Engineer: The surface this nanobody covers is a stretch of beta strand and its neighbouring loops, where hydrophobic side chains lie among acidic ones. It belongs to a bacterial protein annotated as argininosuccinate lyase, possibly a single domain of it.

The target sequence: MKTLISAALVLGALAVHSPAQAEDLEFLLYNDSSSDLVEFNISPASSGDWENDLLEGGYLAPGYEIGVDIADGLTTCIYDIRGIFADGSEAEDFGLNLCDLGEYTFTD

The starting nanobody: QVKLQESGGGLVQPGESLTLSCAVSVRPFDLDIVGWYRQAPGKQREMVASISIGGITDYLDSVKGRFTVSRDNTKNTVKLQMNSLKPEDTAIYYCNAKRKLPGASISYWGQGTQVTVSS

This is the structural model for those sequences.
């Protein structure tokens, strides 16, 4: 597996709302790898399990991006991310601060 | 993969019209919201016009009455008719589509097409 997860660009809202109601968390997901992203999971870092596939059985091809807006009603900024690719590889990143993140990129 | 490709941008004089078109790889009615955003240099991207699955349109106040969004499921296109163009309408225009999920939404973006209204 040759997945480098890099580059956080601060774009979108910078909010610290604890214990206040969480704001929606927005970022761009970019696939700069050589393989289709076929599953994308995000879950709060306090969770022991992955949430549902946000691609709903679709895929994100190399060179493409999607916007992701998390509106789960939680006040945490700290989430875990997993991508599963058509070539069988996986990439995981734990403890991401989505309140500060403008972009997330999967790379080879 | 939902793919969006804009066309129809260009250079025009104030008061002229343009029609932007967005080719969509799925039927536009299979998406919860489709529409158009724009971004001028140094400014945030802003919603210009949208149309929901139920046909409800929404427009940026400064373009109401001048711009009209529509979709054609048989040709897999989303269009923006822009009339009475003004220099402040100069921007890169992006086609956008959204799918709503429990607790999240996913947006798909085109590459953008430049619209320039001479000042």
């Amino acid at each position: 597996m040759k997945t480098l997860i890099s580059a956080a660009l601060v774009l979108g809202a910078l909010a610290v709302h604890s214990p206040a109601q969480a704001e929606d968390l927005e970022f761009l997901l970019y696939n700069d790898s050589s393989s289709d992203l076929v599953e994308f999971n995000i879950s709060p870092a306090s969770s022991g399990d992955w949430e549902n596939d946000l691609l709903e059985g679709g895929y994100l091809a190399p060179g493409y991006e999607i916007g992701v807006d998390i509106a789960d009603g939680l006040t945490t900024c700290i989430y875990d991310i997993r991508g599963i690719f058509a070539d069988g590889s996986e990439a995981e990143d734990f403890g991401l601060n989505l309140c500060d993140l403008g972009e997330y990129t999967f790379t080879d | 993969q939902v793919k969006l490709q804009e066309s129809g941008g260009g250079l025009v004089q104030p008061g002229e019209s343009l029609t932007l078109s967005c080719a969509v790889s799925v039927r536009p009615f299979d998406l919860d919201i489709v529409g158009w955003y724009r971004q001028a240099p140094g400014k945030q991207r802003e919603m210009v016009a949208s149309i929901s699955i139920g046909g409800i349109t929404d427009y940026l106040d400064s373009v109401k009455g001048r711009f009209t969004v529509s979709r054609d499921n048989t040709k897999n296109t989303v269009k923006l008719q822009m009339n009475s163009l003004k220099p402040e309408d100069t921007a890169i225009y992006y086609c956008n589509a959204k799918r709503k999920l429990p607790g999240a939404s996913i947006s798909y973006w085109g590459q953008g097409t430049q619209v320039t209204v001479s000042s």

How do they meet?

Analyst: All structures and binding changes here are computed predictions, not measurements. Numbering is sequential along each chain, with no antibody scheme. The binder's CDR3 loop runs beside the target's strand, with Gly103, Ser105 and Ser107 forming backbone hydrogen bonds to target Ala71, Asp69 and Gly67. Binder Leu101 rests on target Leu54 and Glu56, Ile106 on target Leu54, Ile66 and Val68, and Tyr108 on target Ile66. From the framework, Gln1 and Lys3 meet the target around its Tyr64.

Engineer: Is binder Lys100 to Leu beneficial, detrimental or neutral?

Analyst: Beneficial, by prediction, so this variant becomes the reference, the best design so far and the base for further mutations. Neither side chain at this CDR3 position keeps a steady hold on the target, so the contacts don't explain the gain.

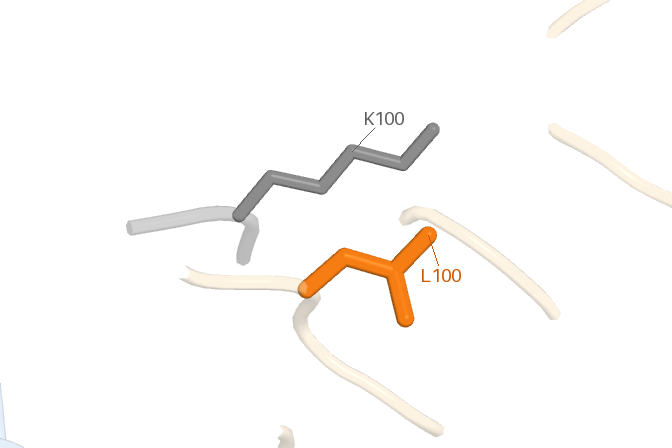
Binder Lys100 to Leu, with the old side chain gray and the new one orange; target residues, blue in close-ups, are too distant to appear here. Each close-up shows one of several predicted models, with close polar atoms joined by dashes; the discussion ignores those that don't recur across predictions.

Engineer: Gain, loss or no change from Leu101 to Phe, Ala104 to Lys and Ser105 to Thr, all in CDR3?

Analyst: A predicted gain, and all three carry forward. The pose shifts, and Phe101 adds target Asn52 to leucine's contacts. Where Ala104 touched target Ile70, Lys104 lies against target Ile42 and Leu54, hydrogen-bonds to the Ile42 backbone and forms a salt bridge with target Glu51. Lysine's long hydrocarbon stem and positive tip plausibly suit this mixed surface. Thr105 keeps the backbone bond to target Asp69. This variant alone can't divide the credit.

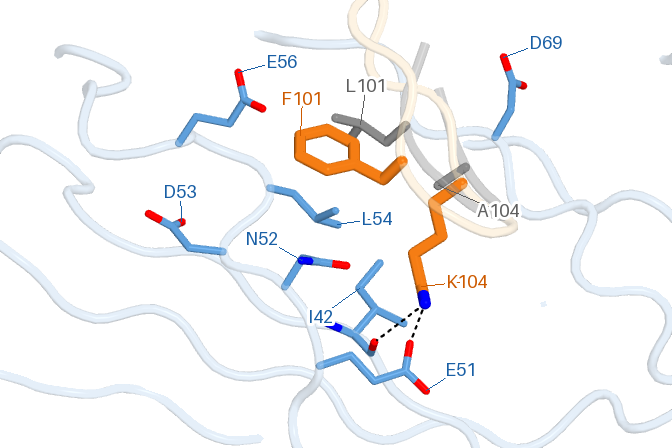
Binder Ala104 to Lys and Leu101 to Phe, with target residues including Ile42, Glu51, Asn52 and Leu54.

Engineer: Would you expect Pro28 to Leu, in CDR1, to bind less well than the reference?

Analyst: No, comparable binding is expected, and the reference stays. Neither residue consistently reaches the target. Binder Gln1 loses its contact with target Leu60, at no apparent cost.

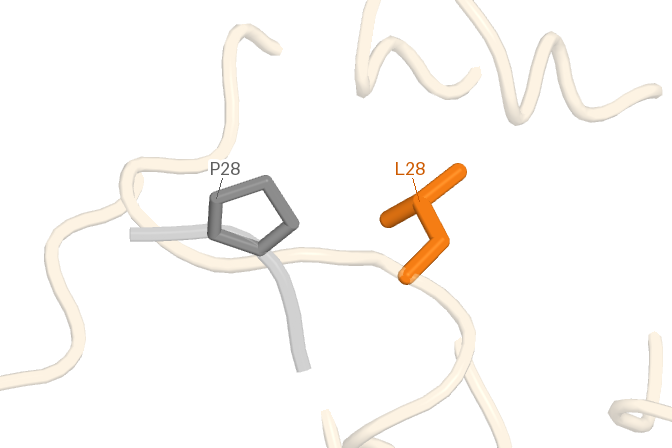
Binder Pro28 to Leu, with the old binder laid onto the new pose and no target residue near enough to draw.

Engineer: Does returning binder Phe101 to Leu make the association less stable?

Analyst: Yes, it is predicted to be less stable, so Phe101 remains. Leucine still meets target Leu54 and Glu56 but misses Asn52, and a new contact between binder Lys104 and target Ile70 doesn't compensate. This isolates position 101 and suggests that the broader aromatic ring covers the target loop better.

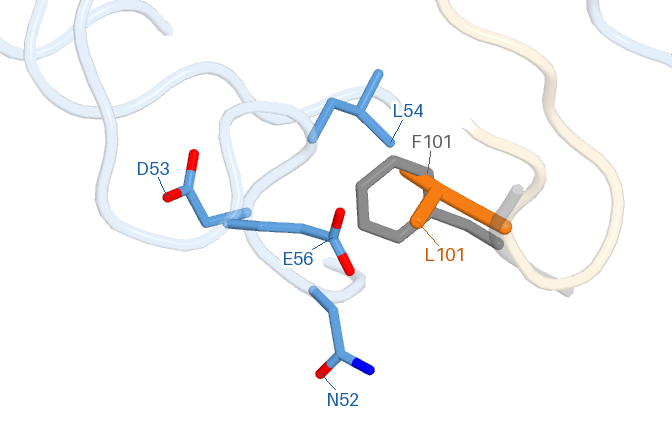
Binder Phe101 to Leu beside target Asn52, Asp53, Leu54 and Glu56.

Engineer: What is the effect of binder Phe101 to Trp, Pro102 to Thr and Thr105 to His?

Analyst: Negative, and strongly so in the prediction, so the reference stands. There, Phe101 covers the target loop, Pro102 grazes target Asn52 and Thr105 pairs with target Asp69. The variant has no reliable placement to compare. Tryptophan may be too bulky, or losing proline may loosen CDR3, but no single mutation can be blamed.

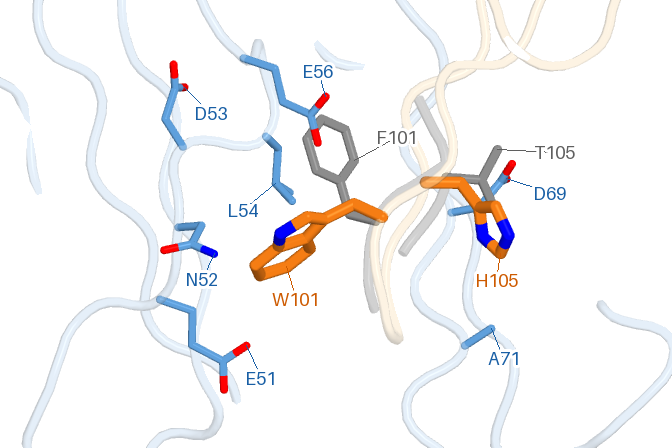
Binder Phe101 to Trp and Thr105 to His, with target residues including Asn52, Leu54, Glu56 and Asp69.

Engineer: How does binder Arg99 to Gln stack up against the reference?

Analyst: Roughly level in predicted binding, and Arg99 stays. Its salt bridge from CDR3 to target Glu56 gives way to a hydrogen bond and packing against the same residue. A fairly long, neutral polar side chain seems able to stand in for the charge.

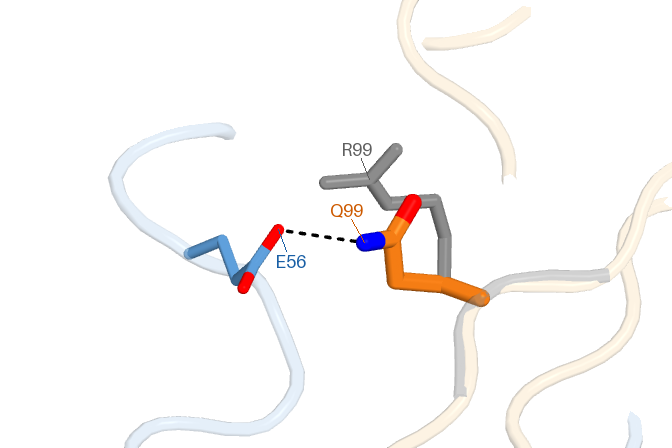
Binder Arg99 to Gln beside target Glu56.

Engineer: Which label fits binder Phe101 to Asp: beneficial, detrimental or neutral?

Analyst: Detrimental, with a large predicted loss, and it is dropped. The ring lay against target Asn52, Leu54 and Glu56, whereas the aspartate variant can't be placed with confidence. It probably suffers both from losing hydrophobic cover over Leu54 and from bringing negative charge to an acidic loop.

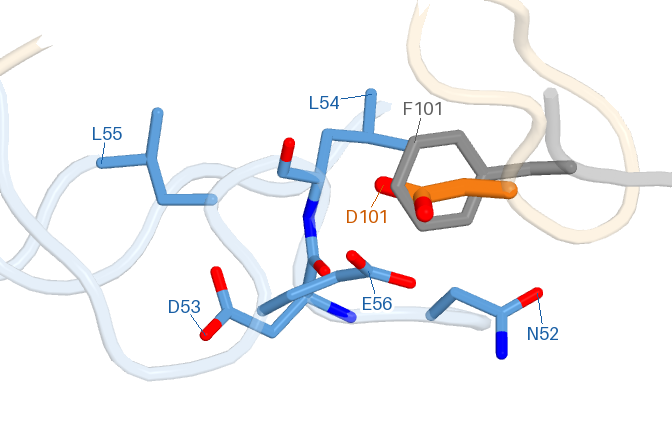
Binder Phe101 to Asp, laid onto the earlier design's pose, beside the target loop from Asn52 to Glu56.

Engineer: Is Arg27 to Gly, in CDR1, a gain, a loss or no change?

Analyst: A computed gain, making this the new reference. Position 27 has no steady target contact either way, but its neighbours Pro28 and Phe29 now settle against target Gly57. Binder Arg99 trades its salt bridge with target Glu56 for a hydrogen bond to that residue's backbone, and binder Phe101 loses touch with Glu56. Glycine's small size and flexibility may let CDR1 approach more closely.

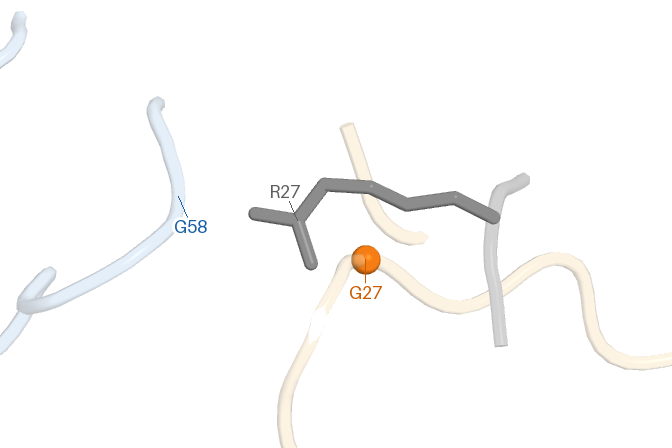
Binder Arg27 to Gly near target Gly58.

Engineer: Is weaker binding predicted for binder Phe101 to Leu, Gly103 to Phe and Ser107 to Phe?

Analyst: Yes, much weaker binding is predicted, and none is kept. Leu101 exchanges target Asn52 for Glu56. Both new phenylalanines retain their backbone bonds, with Phe103 adding target Asp72 and Phe107 spreading onto target Glu26, Leu28, Val68 and Asp69. However, CDR1 leaves target Gly57, and binder Arg99 reverts to its salt bridge. Added contact in one place can come with losses elsewhere.

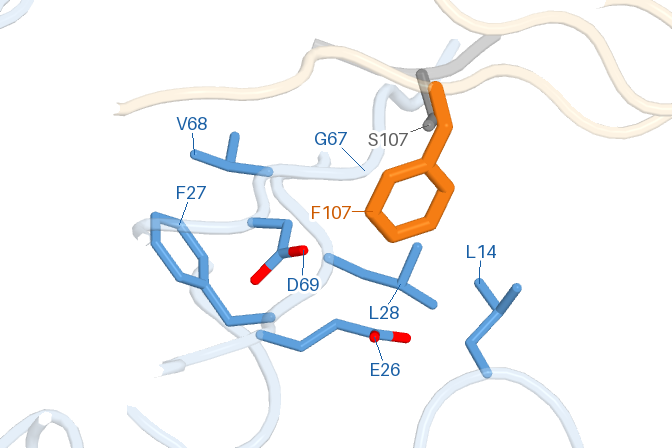
Binder Ser107 to Phe, with target residues including Glu26, Leu28, Gly67, Val68 and Asp69.

Engineer: Do binder Phe29 to Trp, Pro102 to Val and Ile106 to Val destabilize the complex?

Analyst: Yes, the modelled association is far less stable, so the reference holds. Trp29 meets target Glu56 instead of Gly57, which binder Pro28 also leaves. Val102 lacks proline's light touch on target Asn52, and the shorter Val106 keeps target Leu54 and Ile66 but loses Val68. Binder Arg99 and Phe101 resume their earlier contacts with target Glu56. An underfilled hydrophobic patch is one possible cause among several.

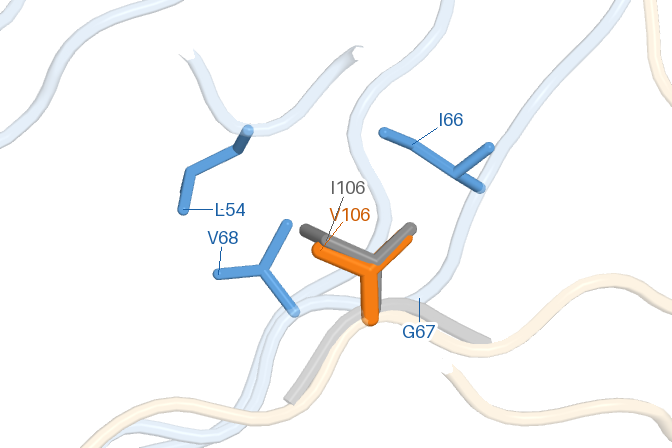
Binder Ile106 to Val beside target Leu54, Ile66, Gly67 and Val68.

Engineer: What verdict describes the effect of binder Phe29 to Ala, Thr105 to Arg and Ile106 to Trp?

Analyst: Negative, by a wide predicted margin, and the variant is set aside. In the reference, these positions meet target Gly57, the Asp69 backbone and the hydrophobic patch around Ile66, respectively. No trustworthy arrangement emerges after the mutations. Tryptophan might crowd the patch while alanine removes CDR1 packing, but that is conjecture.

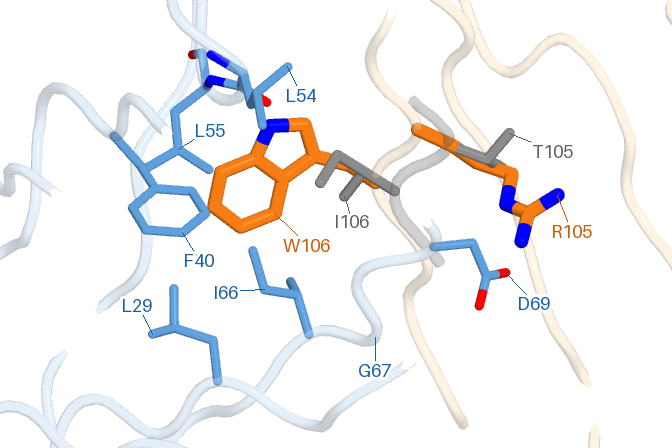
Binder Ile106 to Trp and Thr105 to Arg, laid onto the earlier design's pose, with target residues including Phe40, Leu54, Ile66 and Asp69.

Engineer: Where does a binder with Phe101 to Leu, Lys104 to Ala and Ile106 to Leu stand against the reference?

Analyst: Far behind in predicted binding, so nothing carries forward. Ala104 only brushes the target, giving up lysine's bonds to target Glu51 and Ile42. Leu101 again misses target Asn52, and Leu106 loses target Leu54. CDR1 also comes off target Gly57. New polar contacts from binder Lys3 and Arg99 apparently can't offset the combined losses.

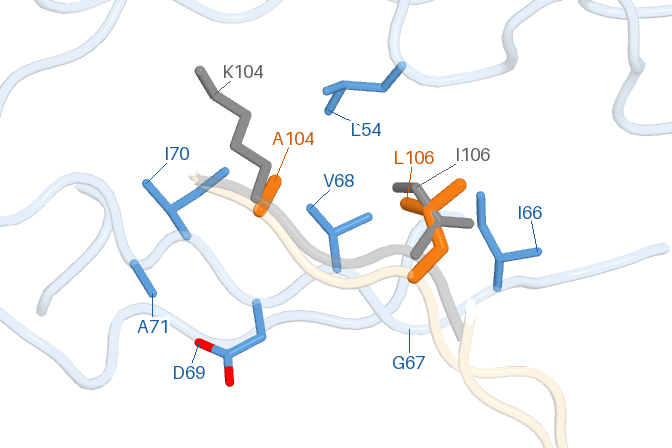
Binder Lys104 to Ala and Ile106 to Leu, with target Leu54 and the stretch from Ile66 to Ala71.

Engineer: And binder Ile106 to Leu alone: beneficial, detrimental or neutral?

Analyst: Detrimental in the prediction, so Ile106 stays. Leucine reaches the same target residues, Leu54, Ile66 and Val68, but neighbouring binder Ser107 no longer lies snugly against target Gly67. Leucine and isoleucine are the same size and branch differently, so shape seems to matter as well as hydrophobicity.

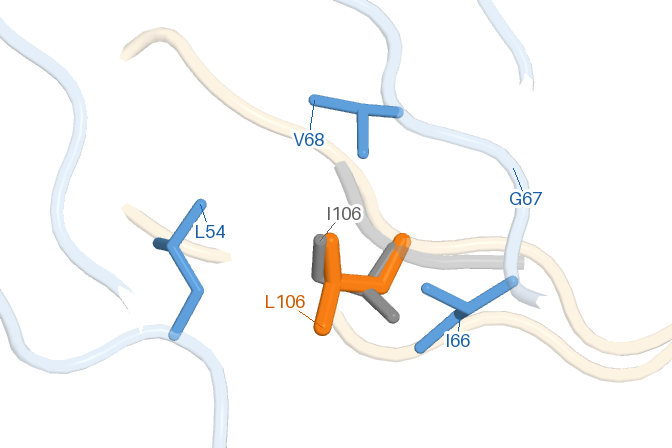
Binder Ile106 to Leu beside target Leu54, Ile66, Gly67 and Val68.

Engineer: Gain, loss or no change from Val34 to Met in CDR1?

Analyst: Essentially no change is predicted, and the reference keeps valine. Neither side chain engages the target steadily, which fits that result.

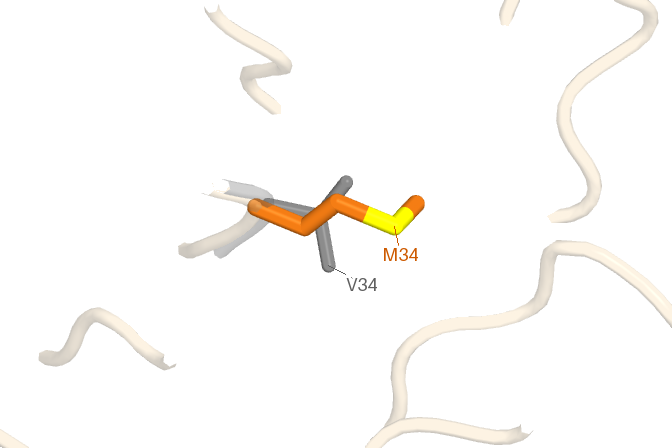
Binder Val34 to Met, with no target residue close enough to show.

Engineer: Should binder Phe101 to Ile, Gly103 to Ala and Ser107 to Asn be expected to weaken binding?

Analyst: Yes, far weaker binding is predicted, and the reference is unchanged. Ile101 only skims target Leu54, where the ring covered both it and Asn52. Ala103 adds contact with target Asp72 and Asn107 a hydrogen bond to target Asp69, with their backbone pairing intact. Elsewhere, binder Phe29 leaves target Gly57, and binder Arg99 and Lys104 lose their bonds to the target backbone, though Arg99 regains its salt bridge. Losing the ring probably contributes, but its share isn't isolated.

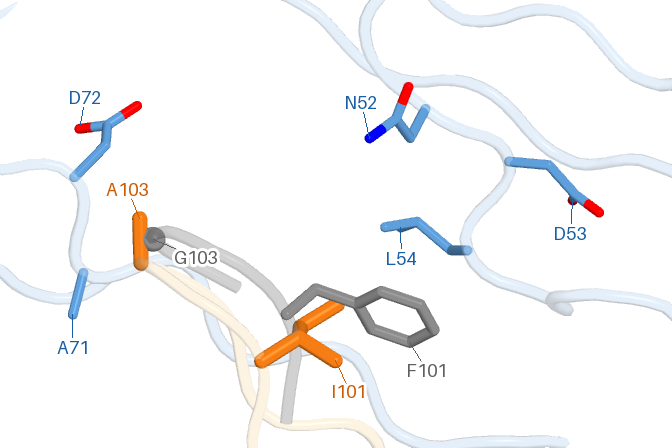
Binder Gly103 to Ala and Phe101 to Ile, with target Asn52, Asp53, Leu54, Ala71 and Asp72.

Engineer: Is the association less stable with binder Arg99 to Ser?

Analyst: Yes, its computed stability falls, so arginine remains. Serine hydrogen-bonds to target Glu56, whose backbone arginine held. Binder Phe101 regains contact with Glu56, but binder Phe29 loses target Gly57. Since glutamine is tolerated in an earlier reference, reach may matter more here than charge.

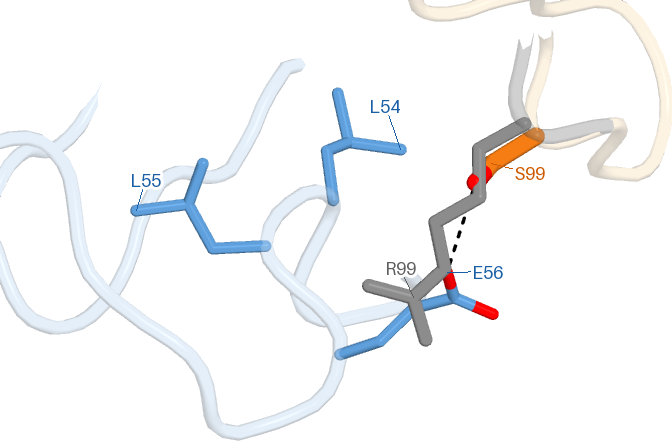
Binder Arg99 to Ser beside target Leu54, Leu55 and Glu56.

Engineer: How does Tyr108 to Leu, in CDR3, affect binding?

Analyst: Negatively, with a large predicted drop, so tyrosine stays. Both residues touch target Ile66, so the local contacts don't explain the size of the loss. CDR1 does slip off target Gly57, with binder Pro28 moving to target Gly58. The aromatic ring may help hold the binder at a suitable angle.

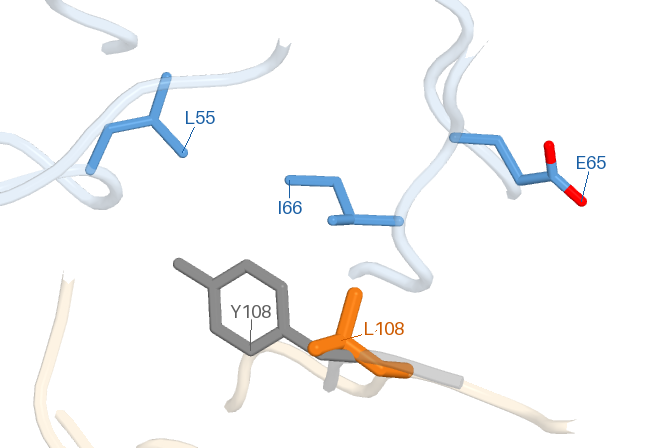
Binder Tyr108 to Leu beside target Leu55, Glu65 and Ile66.

Engineer: Which design comes out best overall?

Analyst: The one carrying Arg27 to Gly, Lys100 to Leu, Leu101 to Phe, Ala104 to Lys and Ser105 to Thr. It is predicted to bind far better than the start, with a confidently modelled interface.

Its sequence: QVKLQESGGGLVQPGESLTLSCAVSVGPFDLDIVGWYRQAPGKQREMVASISIGGITDYLDSVKGRFTVSRDNTKNTVKLQMNSLKPEDTAIYYCNAKRLFPGKTISYWGQGTQVTVSS

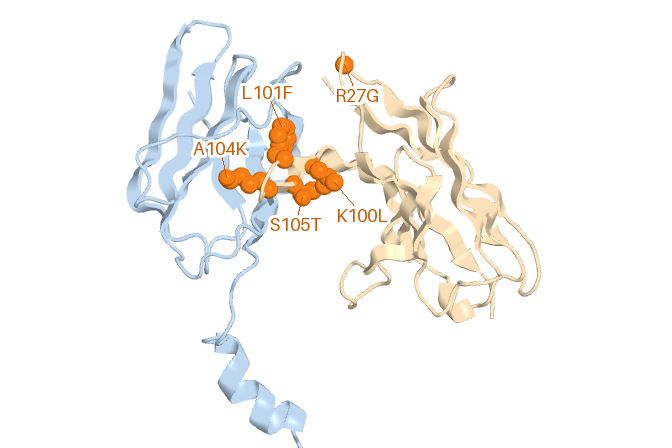
The whole final complex, with the target pale blue, the binder pale orange and the side chains that differ from the start as orange spheres.

Engineer: What does this target want from a binder, then?

Analyst: The predictions favor a CDR3 that pairs its backbone with target Gly67, Asp69 and Ala71 and lays well-fitted hydrophobic side chains alongside. Single mutations support binder Phe101 over target Asn52 and Leu54, Ile106 against target Leu54, Ile66 and Val68, and Tyr108 on target Ile66. Leucine falls short at each.

They also favor a long polar side chain at binder position 99 near target Glu56, glycine at 27 with CDR1 resting on target Gly57, and Leu100 for reasons the contacts don't reveal. Binder Lys104 looks well matched to target Glu51, though it is never changed alone.

They argue against negative charge at binder position 101 and against giving up the rings at 101 and 108. Extra contacts deserve caution when they come with CDR1 moving off target Gly57.